# A nanobody interface on ribonuclease VapC

The target was VapC from Actinomycetes, a ribonuclease of a family known from bacterial toxin-antitoxin systems. Its site was a mostly helical surface where hydrophobic side chains lay among charged ones. All structures, and every shift in binding described here, came from computation rather than measurement.

Target sequence: MTYLLDTNVISELRKSSRVANPSVRAWVAARRPSELYLSVITVMEIEIGIGRVERRDSVQGKRLRSWLEDEVLDVFAGRILDLDLASARRAAQSHVPDPRPERDTMIAATASEHGMTVVTRNTKDFSQLGVPTIDPWTS

Starting nanobody: QVQLVESGGGLVQVGGSLRLSCVVSGSDFSKSWIGWYRQAPGKRREMVADIVLGTITIYAGSVKGRFTISRDNAKKTSYLQMNNVKPEDTGVYYCRLLGDGEYWGQGTQVTVSS

The predicted pose of the binder on its target:
Amino acid sequence: MTYLLDTNVISELRKSSRVANPSVRAWVAARRPSELYLSVITVMEIEIGIGRVERRDSVQGKRLRSWLEDEVLDVFAGRILDLDLASARRAAQSHVPDPRPERDTMIAATASEHGMTVVTRNTKDFSQLGVPTIDPWTS
Amino acid sequence: QVQLVESGGGLVQVGGSLRLSCVVSGSDFSKSWIGWYRQAPGKRREMVADIVLGTITIYAGSVKGRFTISRDNAKKTSYLQMNNVKPEDTGVYYCRLLGDGEYWGQGTQVTVSS
Repeated sequence: MTYLLDTNVISELRKSSRVANPSVRAWVAARRPSELYLSVITVMEIEIGIGRVERRDSVQGKRLRSWLEDEVLDVFAGRILDLDLASARRAAQSHVPDPRPERDTMIAATASEHGMTVVTRNTKDFSQLGVPTIDPWTS
Repeated sequence: QVQLVESGGGLVQVGGSLRLSCVVSGSDFSKSWIGWYRQAPGKRREMVADIVLGTITIYAGSVKGRFTISRDNAKKTSYLQMNNVKPEDTGVYYCRLLGDGEYWGQGTQVTVSS
């Protein structure tokens, strides 16, 4: 089984062991590295957050940049999924009849196209998009 | 061919310290989960400590605050620093690498004596 990790999971894992939720860490530790994937949309969200921090706190911004470049992108090399045409068309269908959060629809469509389960704290938003979800905070 | 070689096991007195090492060859070490497991006589093999996603450490409750796992990617080596050891820490300690497959070392015996 393969899993697509949402931004809130990656952000939680970045925290120190003293602060991070132990259930989230235990859930990840029980998975093989080859089972864990990211969407390019998740990477984009991380980049946006880092850019905002860099504008207000250059020291913390450098730490987050190093974490992204030296840990996240290295660990997930080969397992970061693009938004391809099929996924984009599926994401578009989720906006009719009712508009939905755009990034969530793109992540959900990517998961559906690859037969993956979305791992997120925000299960309400993703369950409405008809994809399997896991909340590692309560597992 | 992936190989894991443990070292550093032996006899240690209660309250003492011991450092285990695991040298890994034939794998993409930096992209793998690396951990230490142990098995006491008559018990199941249990997780002691893991490093996942490069730097995230997980500890069994029974060793938290006493044991420290670390890794050196340049040397492809994982360490388990065991401090303030207790009789219940006695067992065979195994290094585990989890990547595209699951790989185990031969085990190293740790015996805690009073």

Residues are numbered sequentially along each chain, not by an antibody scheme. At the start, binder W33 in CDR1 hydrogen-bonded to the backbone of target R31 and rested against target P33, L36 and V75. CDR2 met target L13, R25, V28, A29, E71 and F76, while binder L98 in CDR3 lay against target R32. Each step changed the running best, initially the starting nanobody.

## CDR2 and the edges of the site

In step 1, the L53K+L98F+E102R variant's predicted engagement with the target faded. Binder L53 in CDR2 had sat against target L13, V28 and F76, while in CDR3, L98 met target R32 and E102 grazed it. The variant could not be placed reliably. Lysine in a hydrophobic patch and arginine near another arginine were both plausible costs, but their effects were not separated.

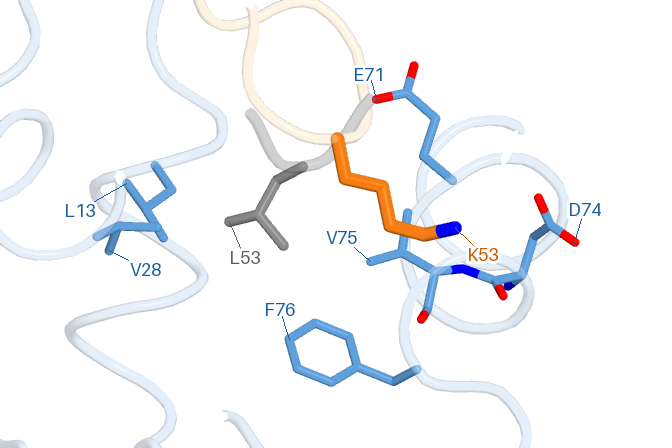
L53K laid onto the earlier pose near target L13, V28 and F76, with the old side chain gray, the new one orange and target residues blue. Here and below, any dashes link polar atoms that lie close in one sampled model; only those that persist from model to model count as bonds in the text.

With T57Q made in step 2, binding was expected to be comparable, and the change was not kept. Both residues at this CDR2 position hydrogen-bonded to target R25 through their backbone, which probably explains why the side chain mattered little.

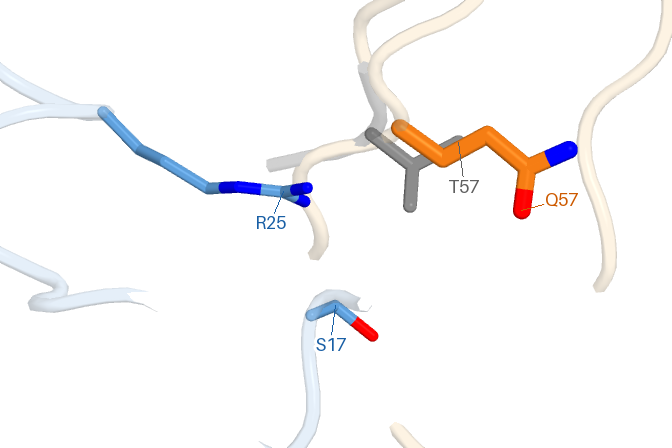
T57Q beside target S17 and R25.

For predicted binding, S30R+T55L+E102L in step 3 was detrimental. Binder T55 in CDR2 had hydrogen-bonded to target E71, whereas binder S30 in CDR1 and E102 only brushed target D74 and R32, respectively. Leucine has no hydroxyl to offer a glutamate, but without a dependable pose the loss could not be assigned to one change.

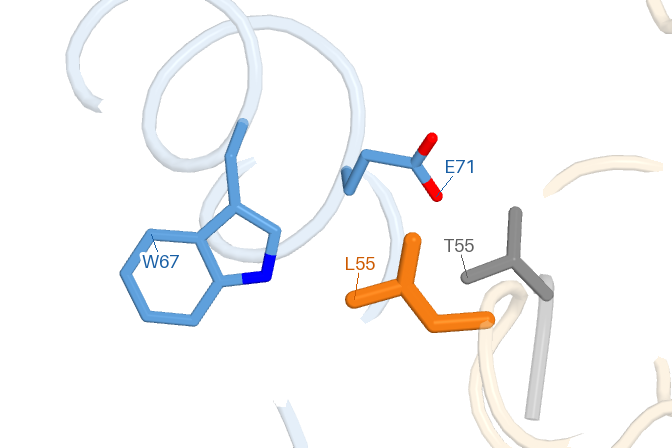
T55L beside target W67 and E71.

Computed binding by the L53T+T57V+D100N variant of step 4 trailed that of the running best. Its placement was uncertain. Binder T57 had bonded through its backbone and D100 in CDR3 had scarcely reached target R32, so the smaller, more polar side chain at binder position 53 was a reasonable suspect.

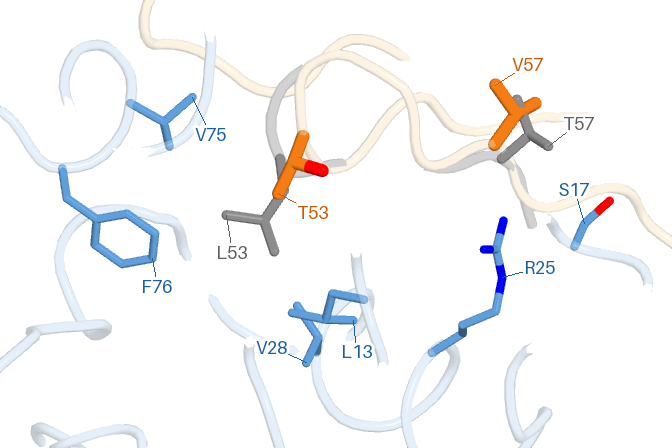
L53T+T57V with target L13, R25, V28 and F76.

Carrying I58Y in step 5, the binder was essentially unchanged in predicted binding, and isoleucine stayed. Binder I58 in CDR2 had leaned on target R25. Tyrosine can stack against arginine, but no trustworthy pose showed whether it did.

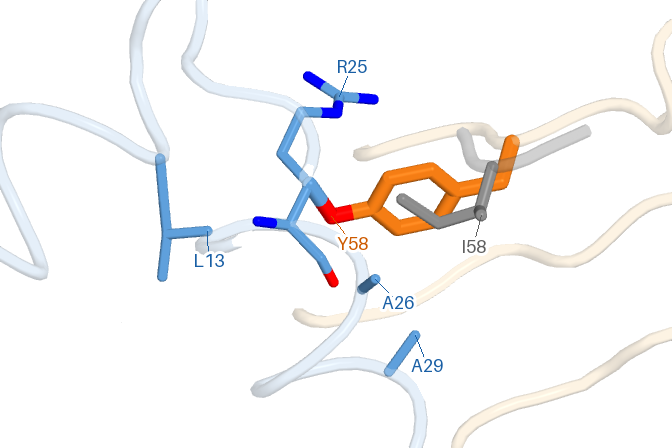
I58Y near target R25, A26 and A29.

In step 6, the K31Y+L53G+T55F variant's modelled engagement weakened. Binder K31 in CDR1 had only skimmed target P33, D74 and A77. The other changes removed the leucine facing the hydrophobic patch and the hydroxyl near target E71. Either could have hurt, though the new contacts remained unresolved.

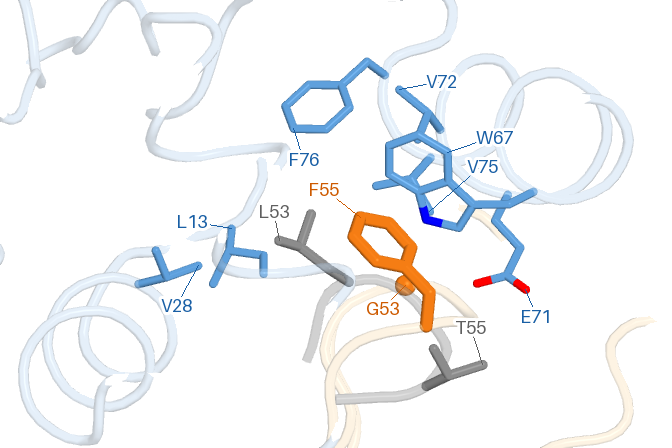
L53G+T55F with target L13, V28, W67, E71 and F76.

With L53E alone in step 7, binding was predicted to be poorer. No reliable pose emerged, but this step isolated the position. A carboxylate is costly to take out of water, and target L13, V28 and F76 presumably offered nothing in return.

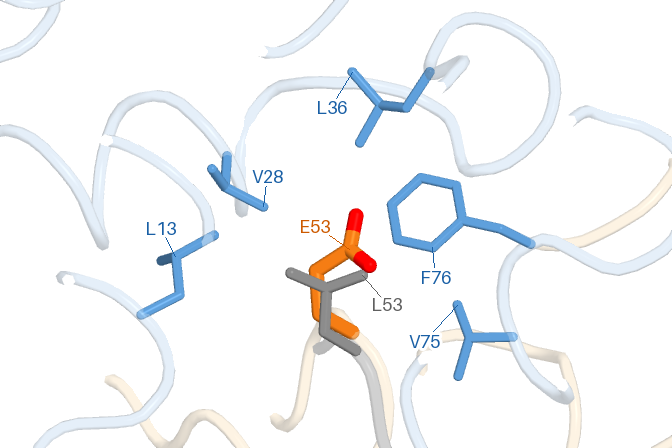
L53E laid onto the earlier pose, among target L13, V28, L36, V75 and F76.

For computed binding, K31I+L53F+E102D in step 8 was unfavorable, and the variant's pose was unsettled. Binder K31 and E102 had been marginal contacts. Phenylalanine kept position 53 hydrophobic, so the patch may have needed leucine's shape as well, although the accompanying changes left that unproven.

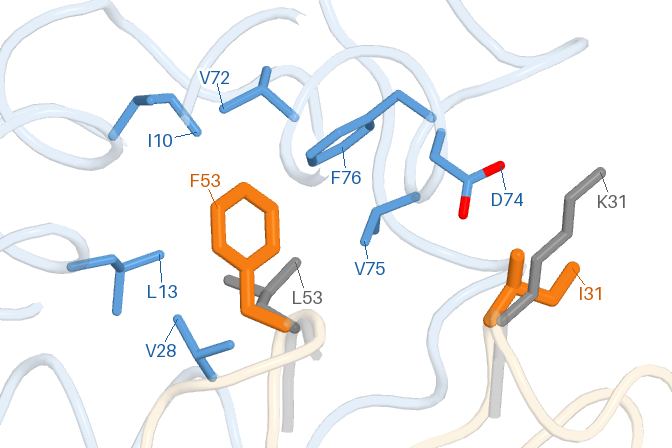
K31I+L53F with target L13, V28, D74, V75 and F76.

## Around target R25 and S34

Predicted binding by the I58D variant of step 9 far surpassed that of the running best, and the change was carried forward. Aspartate lay against target R25 as isoleucine had, but its neighbors rearranged. Binder D50 gained a salt bridge to that arginine, binder V52 came against it, and binder I56 traded its packing there for a backbone hydrogen bond. Binder T57 lost its own bond to the arginine, and binder L53 left target V28. Added negative charge probably suited the positive side chain, even though the salt bridge itself came from D50.

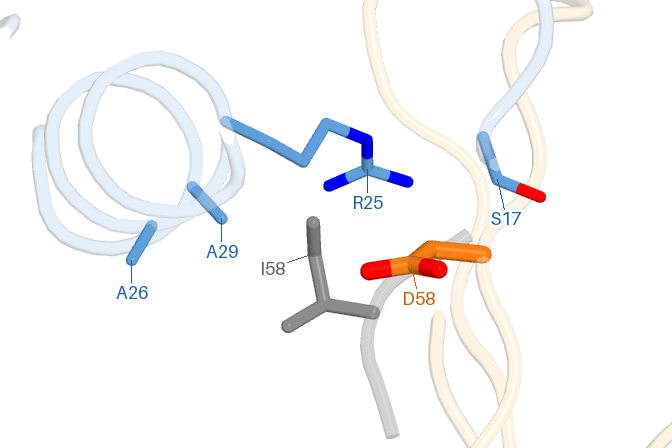
I58D with target S17, R25, A26 and A29.

Carrying V52I+D58V+G99F in step 10, the binder was greatly improved in modelled binding and became the running best. In CDR3, G99 had hardly touched the target, whereas F99 packed against target P33 and S34 and hydrogen-bonded through its backbone to S34, including to that residue's backbone. In CDR2, the longer I52 kept target A29 and exchanged target R25 for V28, while binder L53 picked up target V75.

Binder V58 only grazed target R25. The arginine lost its bonds with binder D50 and I56 and regained its original contacts with binder I56 and T57. The new contacts at positions 52 and 99 plausibly outweighed the lost salt bridge, but neither change was tested alone.

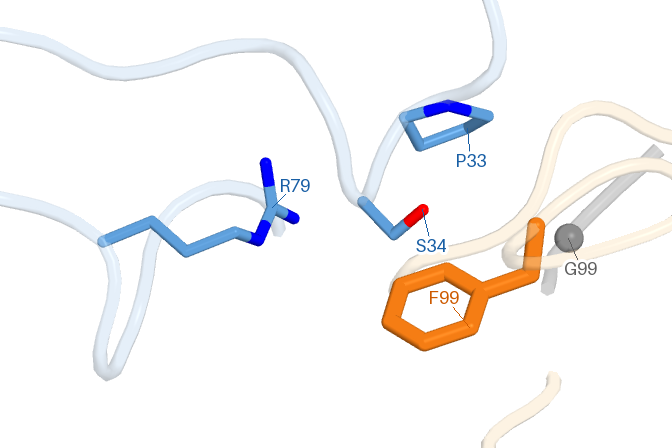
G99F beside target P33, S34 and R79.

## CDR1 and the shared surface of the loops

In step 11, the S32I variant's predicted engagement remained steady, and serine was retained. Either residue at this CDR1 position made only glancing contact with target P33, so the extra hydrophobic bulk apparently found little to cover.

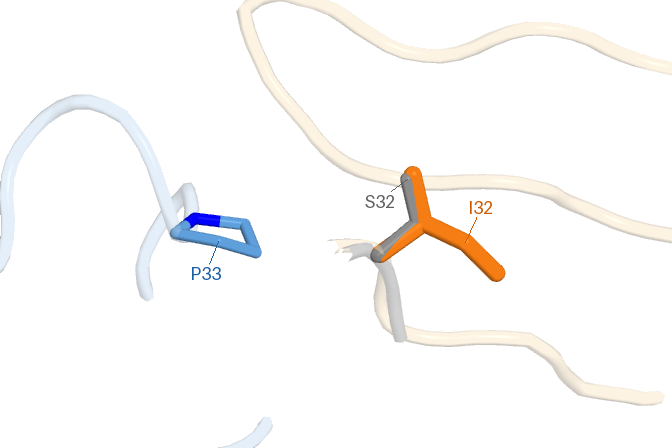
S32I beside target P33.

With I52V+L53M+F99Y in step 12, binding was expected to be much poorer. Binder V52 no longer reached target V28, and binder M53 lacked leucine's contact with target V75. In CDR1, S30 lost a hydrogen bond to target D74, W33 lost one to the backbone of target V28, and K31 came off target V75. Binder Y99 preserved the phenylalanine's contacts and added a hydrogen bond to target R79, which seemingly could not offset the looser fit elsewhere.

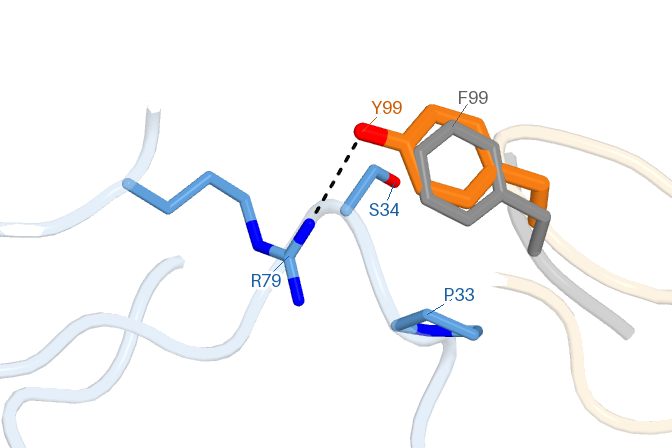
F99Y with target P33, S34 and R79.

For predicted binding, K31L+T57Q+F99I in step 13 was strongly detrimental. Binder I99 gave up the packing on target P33 and S34 and the backbone bonding to S34. Binder L31 met target D74 instead of V75 and A77, and binder S30 lost its bond to that aspartate. Binder Q57 kept its backbone bond and had been neutral earlier, which pointed toward the other changes.

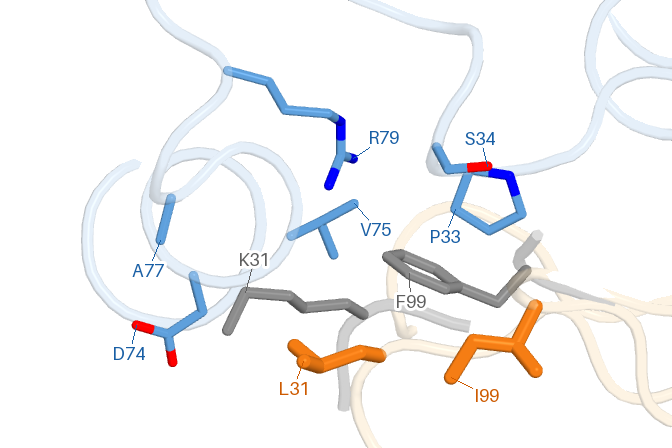
K31L+F99I with target P33, S34, D74, V75 and A77.

## Around target L13 and E71

Computed binding by the G54Y+I56W+G101W variant of step 14 fell far behind that of the running best. In CDR2, G54 had barely reached target V75, while Y54 lay against target W67 and E71. Binder W56 kept target L13 and R25, added target A20 and hydrogen-bonded to the backbone of target L13 and K15. In CDR3, W101 found no steady partner where glycine had brushed target R32. Meanwhile, binder W33 came to rest on target R31 but lost target V75 and its bonds to the backbone of target V28 and R31. The large rings may have won their contacts by displacing that tryptophan.

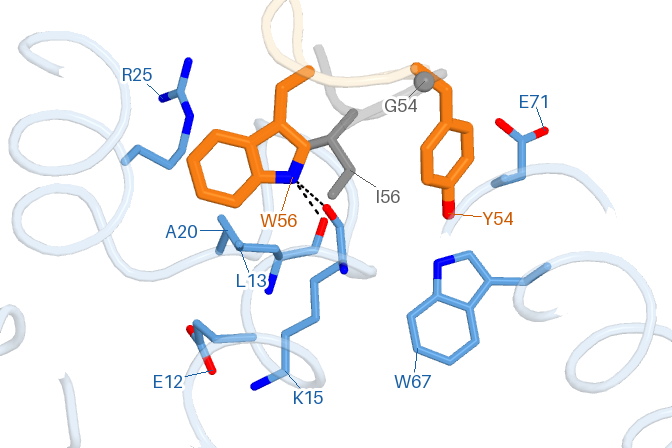
G54Y+I56W with target L13, K15, A20, R25, W67 and E71.

Carrying only I56Y in step 15, the binder was severely impaired in predicted binding. Tyrosine touched target L13 and R25 just as isoleucine had, so the contacts did not explain the drop.

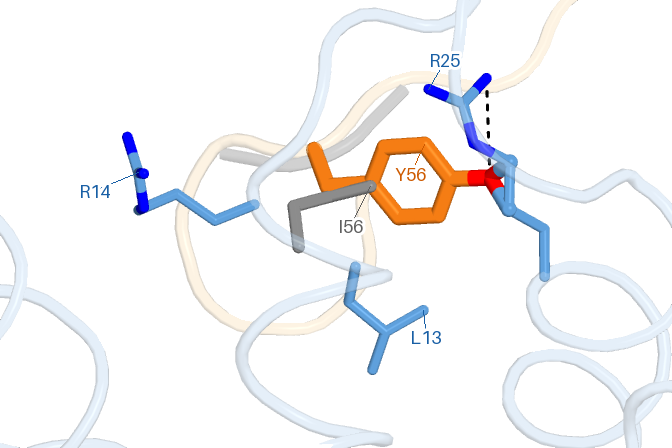
I56Y beside target L13, R14 and R25.

In step 16, the K31R+T55V+V58D variant's modelled engagement intensified, and it became the running best. Binder R31 kept target V75 but not A77, and binder V55 stayed against target E71 without threonine's hydrogen bond. Binder D58 settled against target R25, which also gained a salt bridge and a backbone hydrogen bond from binder D50 and contact with binder I52. The arginine lost its packing with binder I56 and its bond with binder T57, and binder L98 left target P33. The resemblance to step 9 suggested that aspartate contributed, though it was not isolated here.

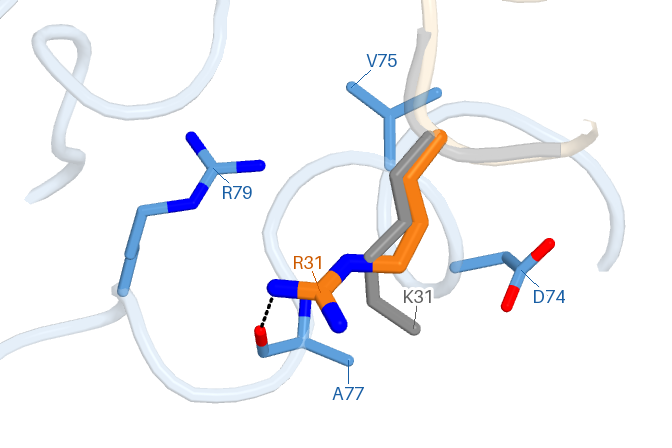
K31R near target D74, V75, A77 and R79.

With I56T+D58N+F99Y in step 17, binding was predicted to be poorer, and the changes were dropped. Binder I56 had packed against target L13 and bonded through its backbone to target R25, whereas T56 instead hydrogen-bonded to the backbone of target L13. Binder N58 still touched target R25, binder Y99 matched the phenylalanine's contacts, and binder L98 regained target P33. Lost hydrophobic cover at position 56 or lost charge at 58 could have been responsible.

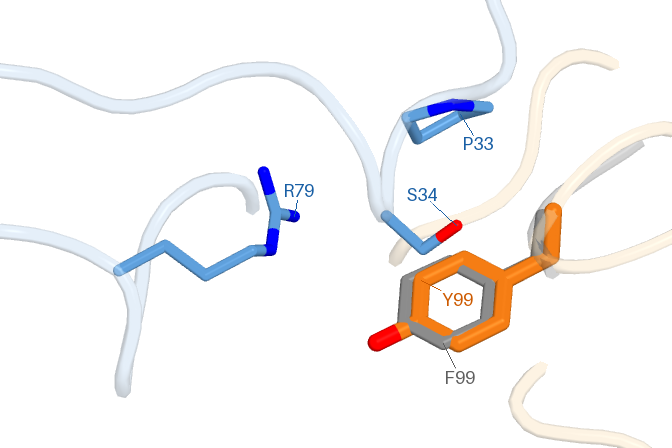
F99Y near target P33, S34 and R79.

## The whole interface

The best design overall came from step 16. It carried K31R+V52I+T55V+I58D+G99F relative to the start and was predicted to bind far better, with a confidently modelled interface.

Final nanobody: QVQLVESGGGLVQVGGSLRLSCVVSGSDFSRSWIGWYRQAPGKRREMVADIILGVITDYAGSVKGRFTISRDNAKKTSYLQMNNVKPEDTGVYYCRLLFDGEYWGQGTQVTVSS

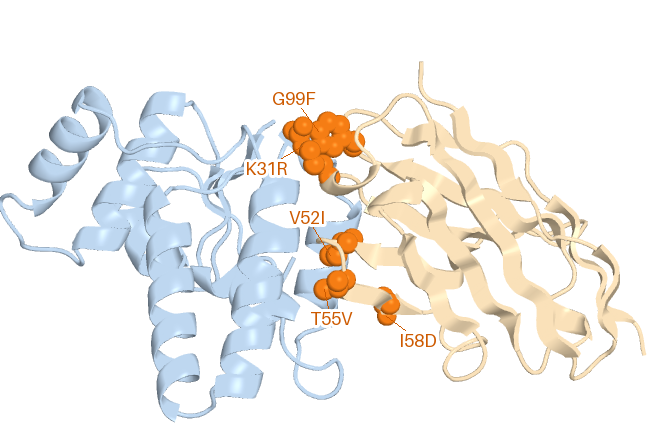
The final complex, with the target pale blue, the binder pale orange and side chains that differ from the start as orange spheres.

The predictions favored aliphatic side chains in CDR2: leucine at 53 against target L13, V75 and F76, isoleucine at 52 against target R25, V28 and A29, and isoleucine at 56 against target L13. Around target R25 they favored acidic binder residues, with D50 forming the salt bridge and D58 alongside. In CDR1, W33 hydrogen-bonded to the target backbone and S30 to target D74. In CDR3, L98 met target R32, and an aromatic residue at 99 covered target P33 and S34 while bonding through its backbone.

The predictions argued against glutamate at binder position 53 and tyrosine at 56. Every combination that replaced L53 or I56 also fared worse, as did the one with isoleucine at 99. Added hydrogen bonds or bulky rings were not favored when they came with the loss of existing hydrophobic packing or of binder W33's bonds to the target backbone.